# Reading an antibody interface on the regulator of nucleoside diphosphate kinase

The surface this antibody covers has a hydrophobic patch, built largely from strands, and two neighboring loops: one rich in aspartate, the other carrying an arginine. It belongs to the regulator of nucleoside diphosphate kinase from Pseudomonadota.

Target sequence: MNERPPITVTTHDYERLEQMLRNAKYRNIPGMADLQRELDRANVVEPEELPEDVITINSTARFIDDCTNDQYEITLVYPDKADGVSKISVLAPVGSALLGLSAGQSIPWQVPGRQKLQLRVLDVKAPKLI

Starting antibody Fv: VH: EVQLVESGAEVKKPGSSVKVSCKASGGSISNYPTSWVRQAPGQGLEWMGRISPYFGFTRYAQKFQGRVTITADESTSTAYMELSSLRSEDTAVYYCARLADLGGRSYLAYWGQGTTVTVSS VL: QSALTQPASVSGSLGQSVTISCTGTSSDIEIFAHVSWYQQHPGKAPNLMIYDTNRASGVSNRFSGSKSGNTASLTISGLQAEDEADYYCSSSLAKVGDVFGGGTKLTVL

The two are predicted to dock like this:
Amino acid sequence: MNERPPITVTTHDYERLEQMLRNAKYRNIPGMADLQRELDRANVVEPEELPEDVITINSTARFIDDCTNDQYEITLVYPDKADGVSKISVLAPVGSALLGLSAGQSIPWQVPGRQKLQLRVLDVKAPKLI
Amino acid sequence: EVQLVESGAEVKKPGSSVKVSCKASGGSISNYPTSWVRQAPGQGLEWMGRISPYFGFTRYAQKFQGRVTITADESTSTAYMELSSLRSEDTAVYYCARLADLGGRSYLAYWGQGTTVTVSS
Amino acid sequence: QSALTQPASVSGSLGQSVTISCTGTSSDIEIFAHVSWYQQHPGKAPNLMIYDTNRASGVSNRFSGSKSGNTASLTISGLQAEDEADYYCSSSLAKVGDVFGGGTKLTVL
């Protein structure tokens, strides 16, 4: 069984995500067991070491839905900053699936009753330096 | 098999709003994008917008941007289209249509029966 | 107006073939990659006939779709009275959404 490459997160984001996942409020959300597994094998780096083209917290990415040809611009954020429009929570099912993707990759999520979900990354803007 | 049933005909005054519902049976509305298409009397089909599954993302035709709101309620398998600031030109039949997954693309395979909205003073 | 142009009407006799065109500009290349065709009888909802160049489920093999350059075509062979309807082409554009042609009224003589 092949696994995708480890995700890359900053030390700060790793610690914050770990703290959130210990909270029962978040632990029971679908997909959070998979997110915990990804965090357990994550590359933990300083902000200046983040890959430019990989989605992490506060990255902004453009996507295309290959089924409808619609394009979206999404910023991956923590729940308290999510607006459900352009800022998507990393703890939401779609948000956790986006973490670690880069340009050209598609969300690896299978939607019941459909062929493979075809939401594909067009480009990624890395988080601004703090 | 998916069936789409829309709410009943509406008569509205200019300046008001209308909200048309589209209830899906035989499948979850959240699994497939739902589009809204209208047709004024004697005119062609006009796409208004769409709501995508799982994410709730919407795309609106530029003509309707700022006046149309498309939503979905997964618990009732119902999609909604609300059009505000109605004008007489908004008199039309309003269709909901659901995309089917055909060859990795989505096409409007299932259509509601249409809802007649009449805007008159 | 629409980015997709159709003739306003076409006609044909019983048993003949008719072709309905749907033309975009060359700047609309993605339009031609994602064309679909809908039939609409008076007072009824539209019905999907062709997606890209494939027939939708339950559609007679008298209906066929093709595309070349900036034009997509719907061909109906062996015309029958029930083919008399309005026909629309449609496509999806990444930054616009869906676009419909103006529609073509088919009259069966």
């Amino acid at each position: 069984m092949n696994e995708r490459p480890p995700i890359t997160v900053t030390t700060h984001d790793y610690e914050r995500l770990e703290q959130m996942l210990r909270n029962a409020k978040y632990r029971n959300i679908p997909g959070m067991a998979d997110l915990q597994r990804e965090l357990d094998r994550a590359n933990v780096v300083e902000p200046e070491e983040l890959p430019e083209d990989v989605i992490t917290i506060n990255s902004t990415a453009r996507f295309i839905d290959d089924c409808t040809n619609d394009q979206y611009e999404i910023t991956l954020v923590y729940p308290d900053k999510a607006d459900g429009v352009s800022k998507i929570s990393v703890l939401a099912p779609v948000g956790s699936a986006l973490l670690g993707l880069s340009a050209g990759q598609s969300i690896p999520w299978q939607v019941p009753g459909r062929q493979k979900l075809q939401l594909r990354v067009l480009d990624v803007k890395a988080p601004k330096l703090i | 098999e998916v069936q789409l049933v829309e709410s009943g005909a509406e008569v509205k005054k200019p300046g008001s709003s209308v909200k048309v519902s589209c209830k899906a049976s035989g499948g979850s509305i959240s699994n497939y994008p739902t589009s809204w298409v209208r047709q004024a009397p004697g005119q062609g089909l006009e796409w208004m917008g769409r709501i995508s599954p799982y994410f709730g993302f919407t795309r609106y035709a530029q003509k309707f941007q700022g006046r149309v709101t498309i939503t979905a309620d997964e618990s009732t398998s119902t999609a909604y289209m609300e059009l505000s600031s109605l004008r007489s030109e908004d008199t039309a039949v309003y269709y909901c249509a659901r995309l089917a997954d055909l060859g990795g693309r989505s096409y409007l395979a299932y259509w509601g029966q249409g809802t007649t909205v009449t805007v008159s003073s | 107006q629409s980015a997709l142009t159709q003739p306003a009407s076409v006609s044909g006799s019983l048993g003949q073939s008719v072709t309905i065109s749907c033309t975009g500009t060359s700047s609309d290349i993605e339009i031609f990659a994602h064309v679909s065709w809908y039939q609409q009888h008076p007072g009824k909802a539209p019905n999907l006939m062709i997606y890209d160049t494939n027939r939708a489920s339950g559609v007679s093999n008298r209906f066929s779709g093709s595309k070349s350059g900036n034009t997509a075509s719907l061909t109906i062979s062996g015309l029958q009275a029930e083919d008399e309807a309005d026909y629309y082409c449609s496509s999806s554009l990444a930054k616009v959404g869906d676009v419909f042609g103006g529609g073509t009224k088919l009259t069966v003589l």

All structures and binding effects here are computed, and none has been checked by experiment. Numbering is sequential along each chain, and antibody residues are marked heavy or light. Each trial alters the template, meaning the best design so far.

## Trial 1

What follows from heavy R50→H in CDR-H2 and light L93→Q in CDR-L3?

Predicted binding is weaker. In the template, heavy R50 lies against target T68 and forms a salt bridge with D70, while light L93 only grazes target N69. The variant cannot be placed reliably, but histidine, shorter and usually neutral, probably gives up the salt bridge.

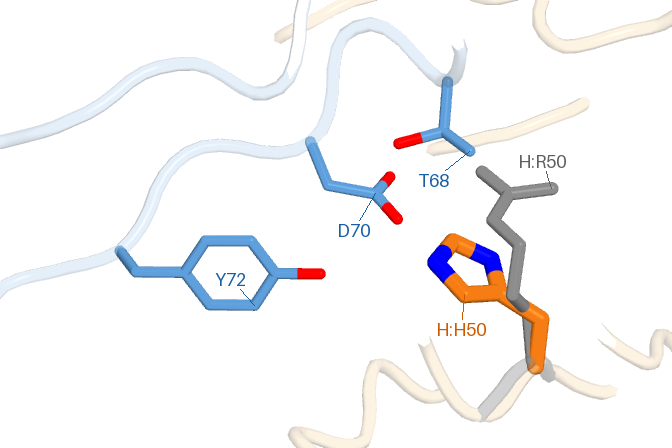
Heavy R50→H is overlaid on the template pose, with the old side chain gray, the new one orange, and target T68, D70 and Y72 blue. Dashes in these pictures mark polar contacts in a single prediction; the text goes by what most predictions agree on, which may be fewer bonds.

## Trial 2

How does heavy Y54→F in CDR-H2 fare with heavy G104→N in CDR-H3?

The ranking is about level, so the template stays. Without its hydroxyl, the ring trades target V111 for W109, L117 and L119. Heavy 104 remains marginal, brushing target C67, and heavy R59 gains a salt bridge with target D70. One set of hydrophobic contacts may simply replace another.

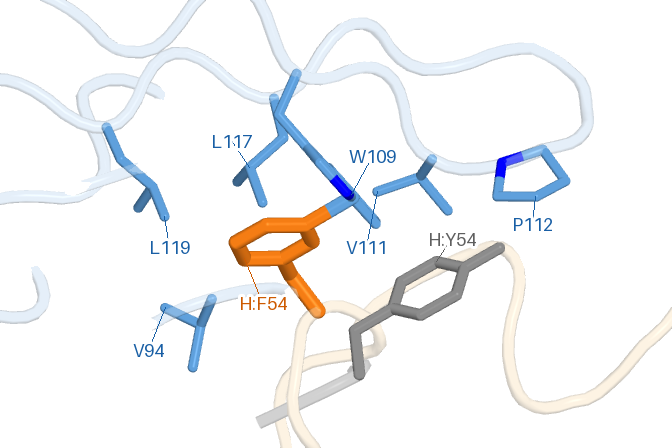
Heavy Y54→F appears with target V94, W109, V111, P112, L117 and L119.

## Trial 3

What do heavy Y32→D in CDR-H1 and heavy R50→Y do?

They bring a large predicted loss. Heavy Y32 ordinarily hydrogen-bonds to the backbone of target G113 and rests against R114. The new contacts are uncertain, but aspartate lacks that ring's reach, and tyrosine at heavy 50 offers no charge to target D70. Both loops may lose a partner.

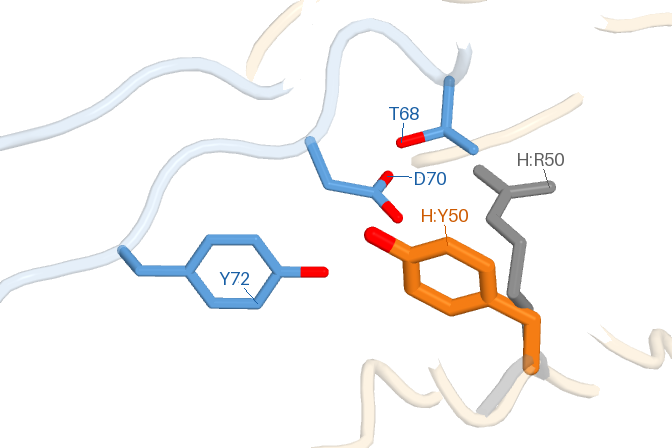
Heavy R50→Y is overlaid on the template pose beside target T68, D70 and Y72.

## Trial 4

How do light S92→T and G97→Q, both in CDR-L3, compare with the template?

They rank far worse. Light S92 makes a backbone hydrogen bond to target N69, and light G97 skims target D70. Added bulk could disturb this close approach, though there is no dependable model of the variant complex.

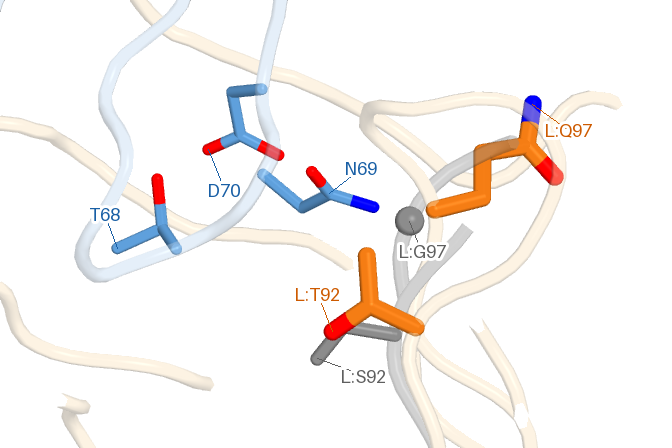
Light S92→T and G97→Q are superimposed on the template pose near target T68, N69 and D70.

## Trial 5

What happens with heavy P33→M in CDR-H1 and heavy D101→E in CDR-H3?

Predicted binding is much weaker. In the template, heavy P33 meets target T68, while heavy D101 lies against target Q115 and hydrogen-bonds to its backbone. The new arrangement is unresolved; losing proline's rigidity or lengthening the acid could each spoil the fit.

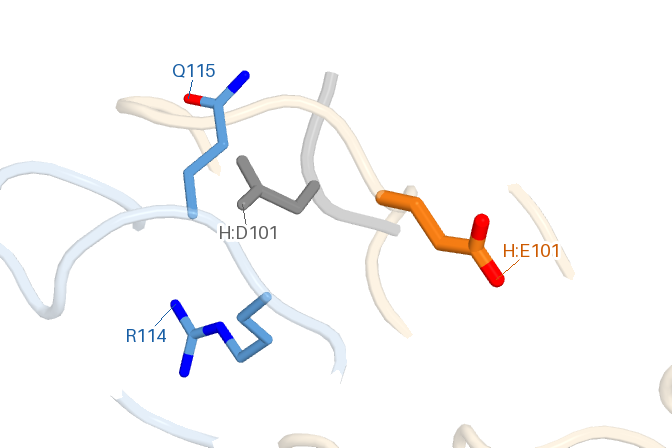
Heavy D101→E is set on the template pose with target R114 and Q115.

## Trial 6

Where do heavy D101→G and R105→Y, both in CDR-H3, leave the design?

It ranks worse. Glycine removes the side chain that engages target Q115 and may loosen the loop. Heavy R105 has only glancing contact with target D66 and C67, and where the tyrosine would settle is unclear.

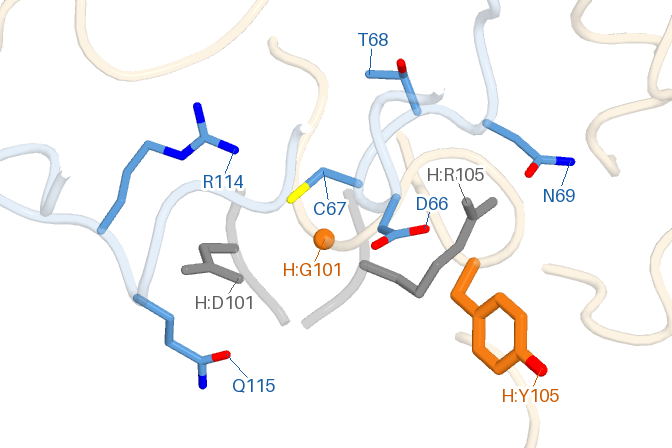
Heavy R105→Y and D101→G are overlaid on the template pose with target D66, C67, T68, N69, R114 and Q115.

## Trial 7

What comes of heavy D101→N together with heavy S106→H in the same loop?

The result is a predicted loss. Heavy S106 nestles against target C67, their backbones joined by a hydrogen bond. Histidine may crowd this pairing, while asparagine removes a negative charge near target R114. Neither idea can be checked without a trustworthy pose.

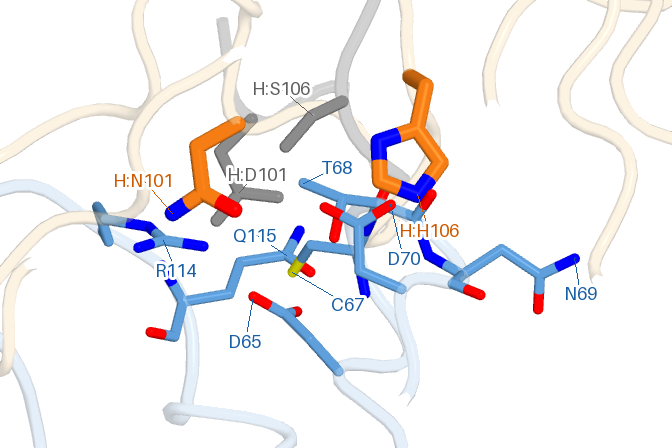
Heavy D101→N and S106→H are set on the template pose among target D65, C67, T68, N69, D70, R114 and Q115.

## Trial 8

How does the design respond to light S92→Q and G97→H?

Binding is predicted to be weaker. Two small residues beside target N69 and D70 again become larger. Their contacts cannot be assigned, but limited room would fit both this result and trial 4.

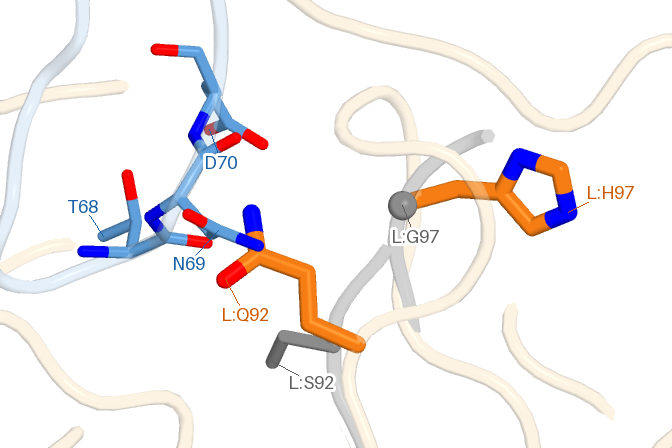
Light S92→Q and G97→H are overlaid on the template pose near target T68, N69 and D70.

## Trial 9

What is the effect of heavy P53→D in CDR-H2 with light A94→L in CDR-L3?

The pair ranks worse. Heavy P53 hardly reaches target R114, whereas light A94 sits against target Q71. The variant's placement is uncertain; proline may help shape its loop, or leucine may overfill alanine's space.

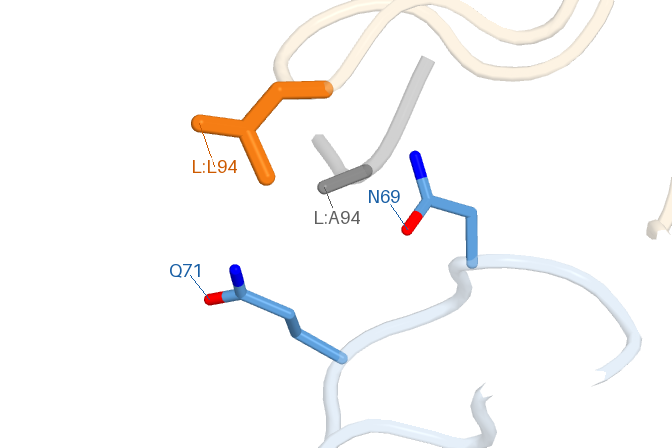
Light A94→L is superimposed on the template pose beside target N69 and Q71.

## Trial 10

How do heavy P53→L and R105→E fare?

They give a predicted loss. Both original residues make only faint contact and the variant has no reliable pose, so contacts explain little. Altered loop shape is one possibility, and repulsion between glutamate and target D66 is another.

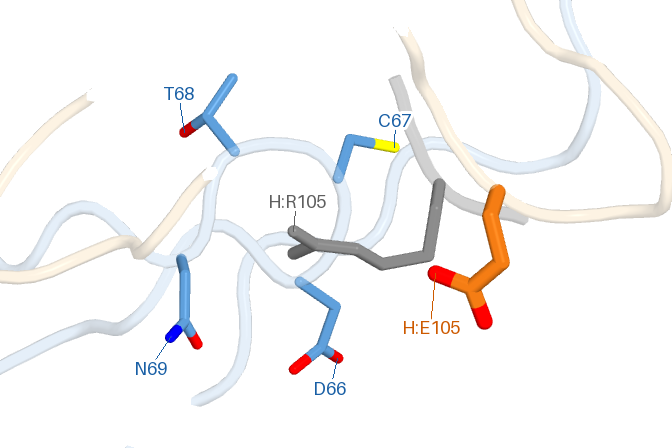
Heavy R105→E is set on the template pose with target D66, C67, T68 and N69.

## Trial 11

What follows from heavy Y54→S and F55→L in CDR-H2?

Predicted binding is much stronger, and this variant becomes the template. Where heavy F55 meets target V94 and L119, leucine lies among Y72, W109, L117 and L119. Heavy S54 only brushes its surroundings, including target V111, against which the tyrosine rested.

Elsewhere, heavy F57 gains target V94, and heavy R59 forms a salt bridge with target D70. Heavy R50 and S106 lose their packing against target T68 and C67, respectively. Leucine plausibly fits the hydrophobic patch better than a rigid ring, but its effect is not separated from serine's.

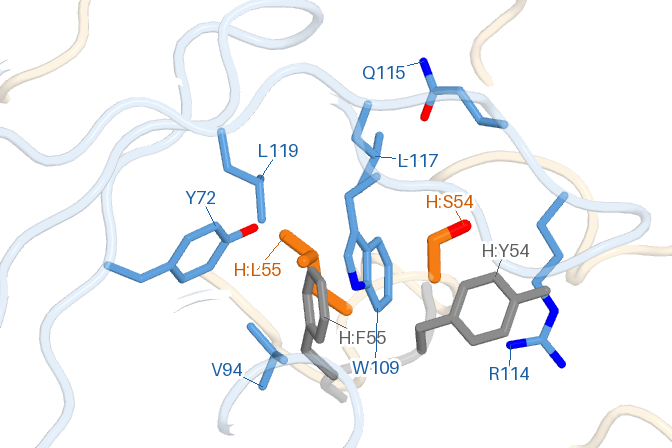
Heavy F55→L and Y54→S appear with target Y72, V94, W109, R114, Q115, L117 and L119.

## Trial 12

What happens with heavy R105→K and, in CDR-L1, light H34→Y?

There is a predicted gain, and both substitutions carry forward. Light H34 hydrogen-bonds to the backbone of target C67 and touches N69. Tyrosine bonds instead to the backbone of target D66 and covers both T68 and N69. Heavy K105 stays positive and peripheral. The longer aromatic side chain seems the likelier contributor, although it is not tested alone.

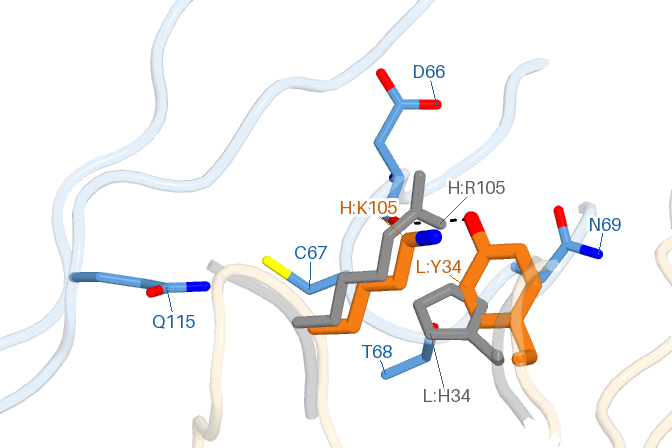
Light H34→Y and heavy R105→K appear with target D66, C67, T68, N69 and Q115.

## Trial 13

Where do heavy G56→L in CDR-H2 and heavy S106→V rank?

They rank far worse. Heavy G56 just skims target G84, while heavy S106 pairs with target C67 and, in this template, hydrogen-bonds to R114. The new geometry is uncertain, but valine has no hydroxyl to offer, and leucine may strain a backbone shape that suits glycine.

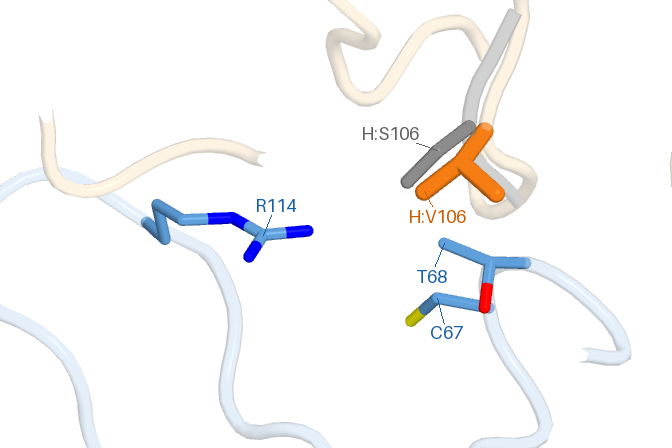
Heavy S106→V is overlaid on the template pose near target C67, T68 and R114.

## Trial 14

What comes of heavy N31→S in CDR-H1 with light S92→I?

The predicted loss is large. Heavy N31 rests on target V111 and makes hydrogen bonds involving backbone atoms with target P112 and R114. Serine may fall short there, while isoleucine may crowd the approach to target N69. The variant's contacts are too uncertain to decide.

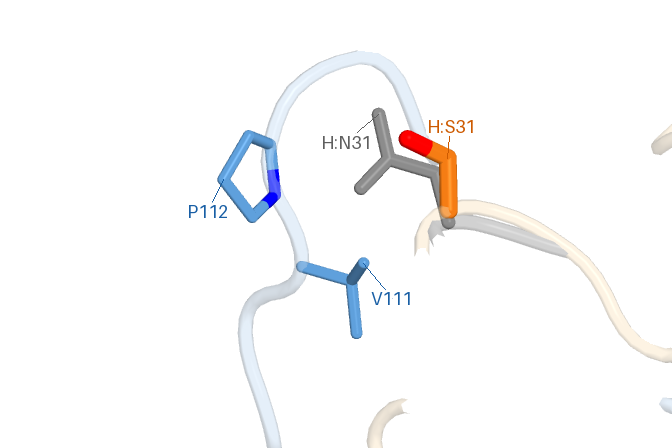
Heavy N31→S is set on the template pose beside target V111 and P112.

## Trial 15

How do heavy S54→Y and F57→L in CDR-H2 compare with the template?

They rank better, and both are kept. Serine by now rests against target V111. The restored tyrosine keeps that contact, adds target R114 and L117, hydrogen-bonds to D65 and makes a backbone hydrogen bond to W109. Heavy L57 retains target F63, Y72 and I88 but gives up I74 and V94, and heavy N31 gains packing against target P112.

Tyrosine makes richer contacts here than in the starting design, perhaps because the nearby leucines let the loop sit differently. Trial 11 therefore need not mean that heavy 54 should be small.

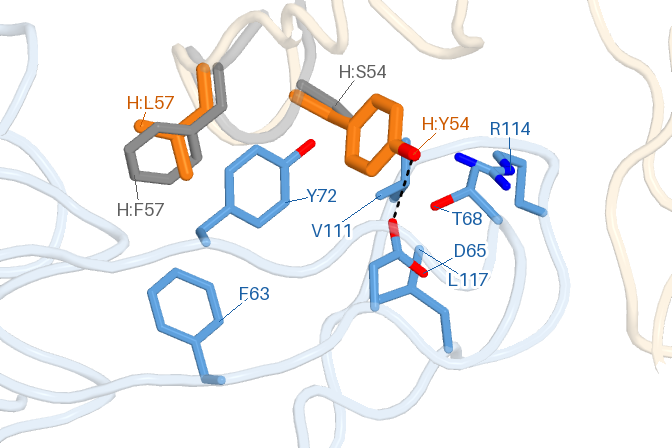
Heavy F57→L and S54→Y appear with target F63, D65, T68, Y72, V111, R114 and L117.

## Trial 16

What do heavy R59→K in CDR-H2 and light Y34→F do?

Predicted binding is essentially unchanged, and the template stays. Lysine loses the salt bridge with target D70 but still lies against it and bonds to the backbone of Q71. Phenylalanine loses the hydrogen bond to target D66 while covering C67, T68 and N69. A new bond between the backbones of light A94 and target Q71 may compensate, or the lost bonds may matter little.

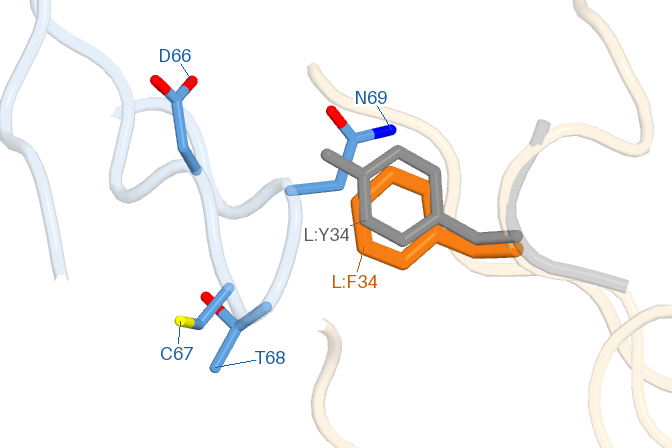
Light Y34→F appears with target D66, C67, T68 and N69.

## What the target wants

The best design is the template from trial 15. It ranks far better than the start and has a confidently modeled interface, differing by heavy F55→L, F57→L and R105→K and light H34→Y.

Final antibody Fv: VH: EVQLVESGAEVKKPGSSVKVSCKASGGSISNYPTSWVRQAPGQGLEWMGRISPYLGLTRYAQKFQGRVTITADESTSTAYMELSSLRSEDTAVYYCARLADLGGKSYLAYWGQGTTVTVSS VL: QSALTQPASVSGSLGQSVTISCTGTSSDIEIFAYVSWYQQHPGKAPNLMIYDTNRASGVSNRFSGSKSGNTASLTISGLQAEDEADYYCSSSLAKVGDVFGGGTKLTVL

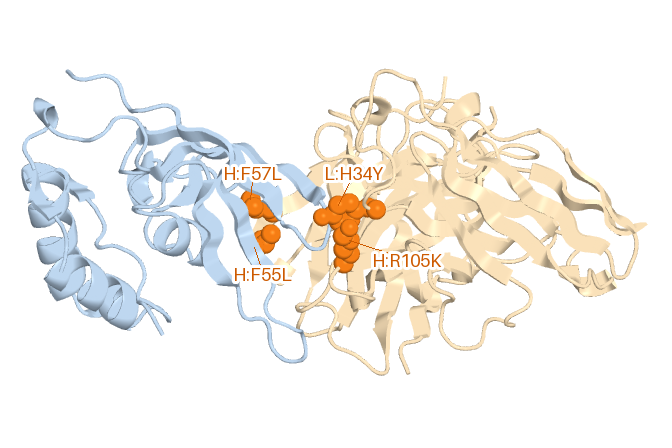
The whole complex shows the target in pale blue, the antibody in pale orange and the side chains that differ from the start as orange spheres.

On the hydrophobic patch, the predictions favor leucines at heavy 55 and 57, which together cover target F63, Y72, I88, V94, W109 and L119. Alongside them, tyrosine at heavy 54 combines packing with a hydrogen bond to target D65.

Along the acidic loop, they favor heavy R50 and a long, positive side chain at heavy 59 facing target D70, plus tyrosine or phenylalanine at light 34. Small serines at heavy 106 and light 92 suit the backbone hydrogen bonds to target C67 and N69. Around target R114, the favored partners are polar heavy N31, aromatic heavy Y32 and acidic heavy D101, which forms a salt bridge with it in the final model.

The predictions argue against enlarging those serines or the glycines at heavy 56 and light 97, and against replacing heavy R50, D101, P33 or P53. Because every substitution is tested with a partner, each preference for a single position remains an inference.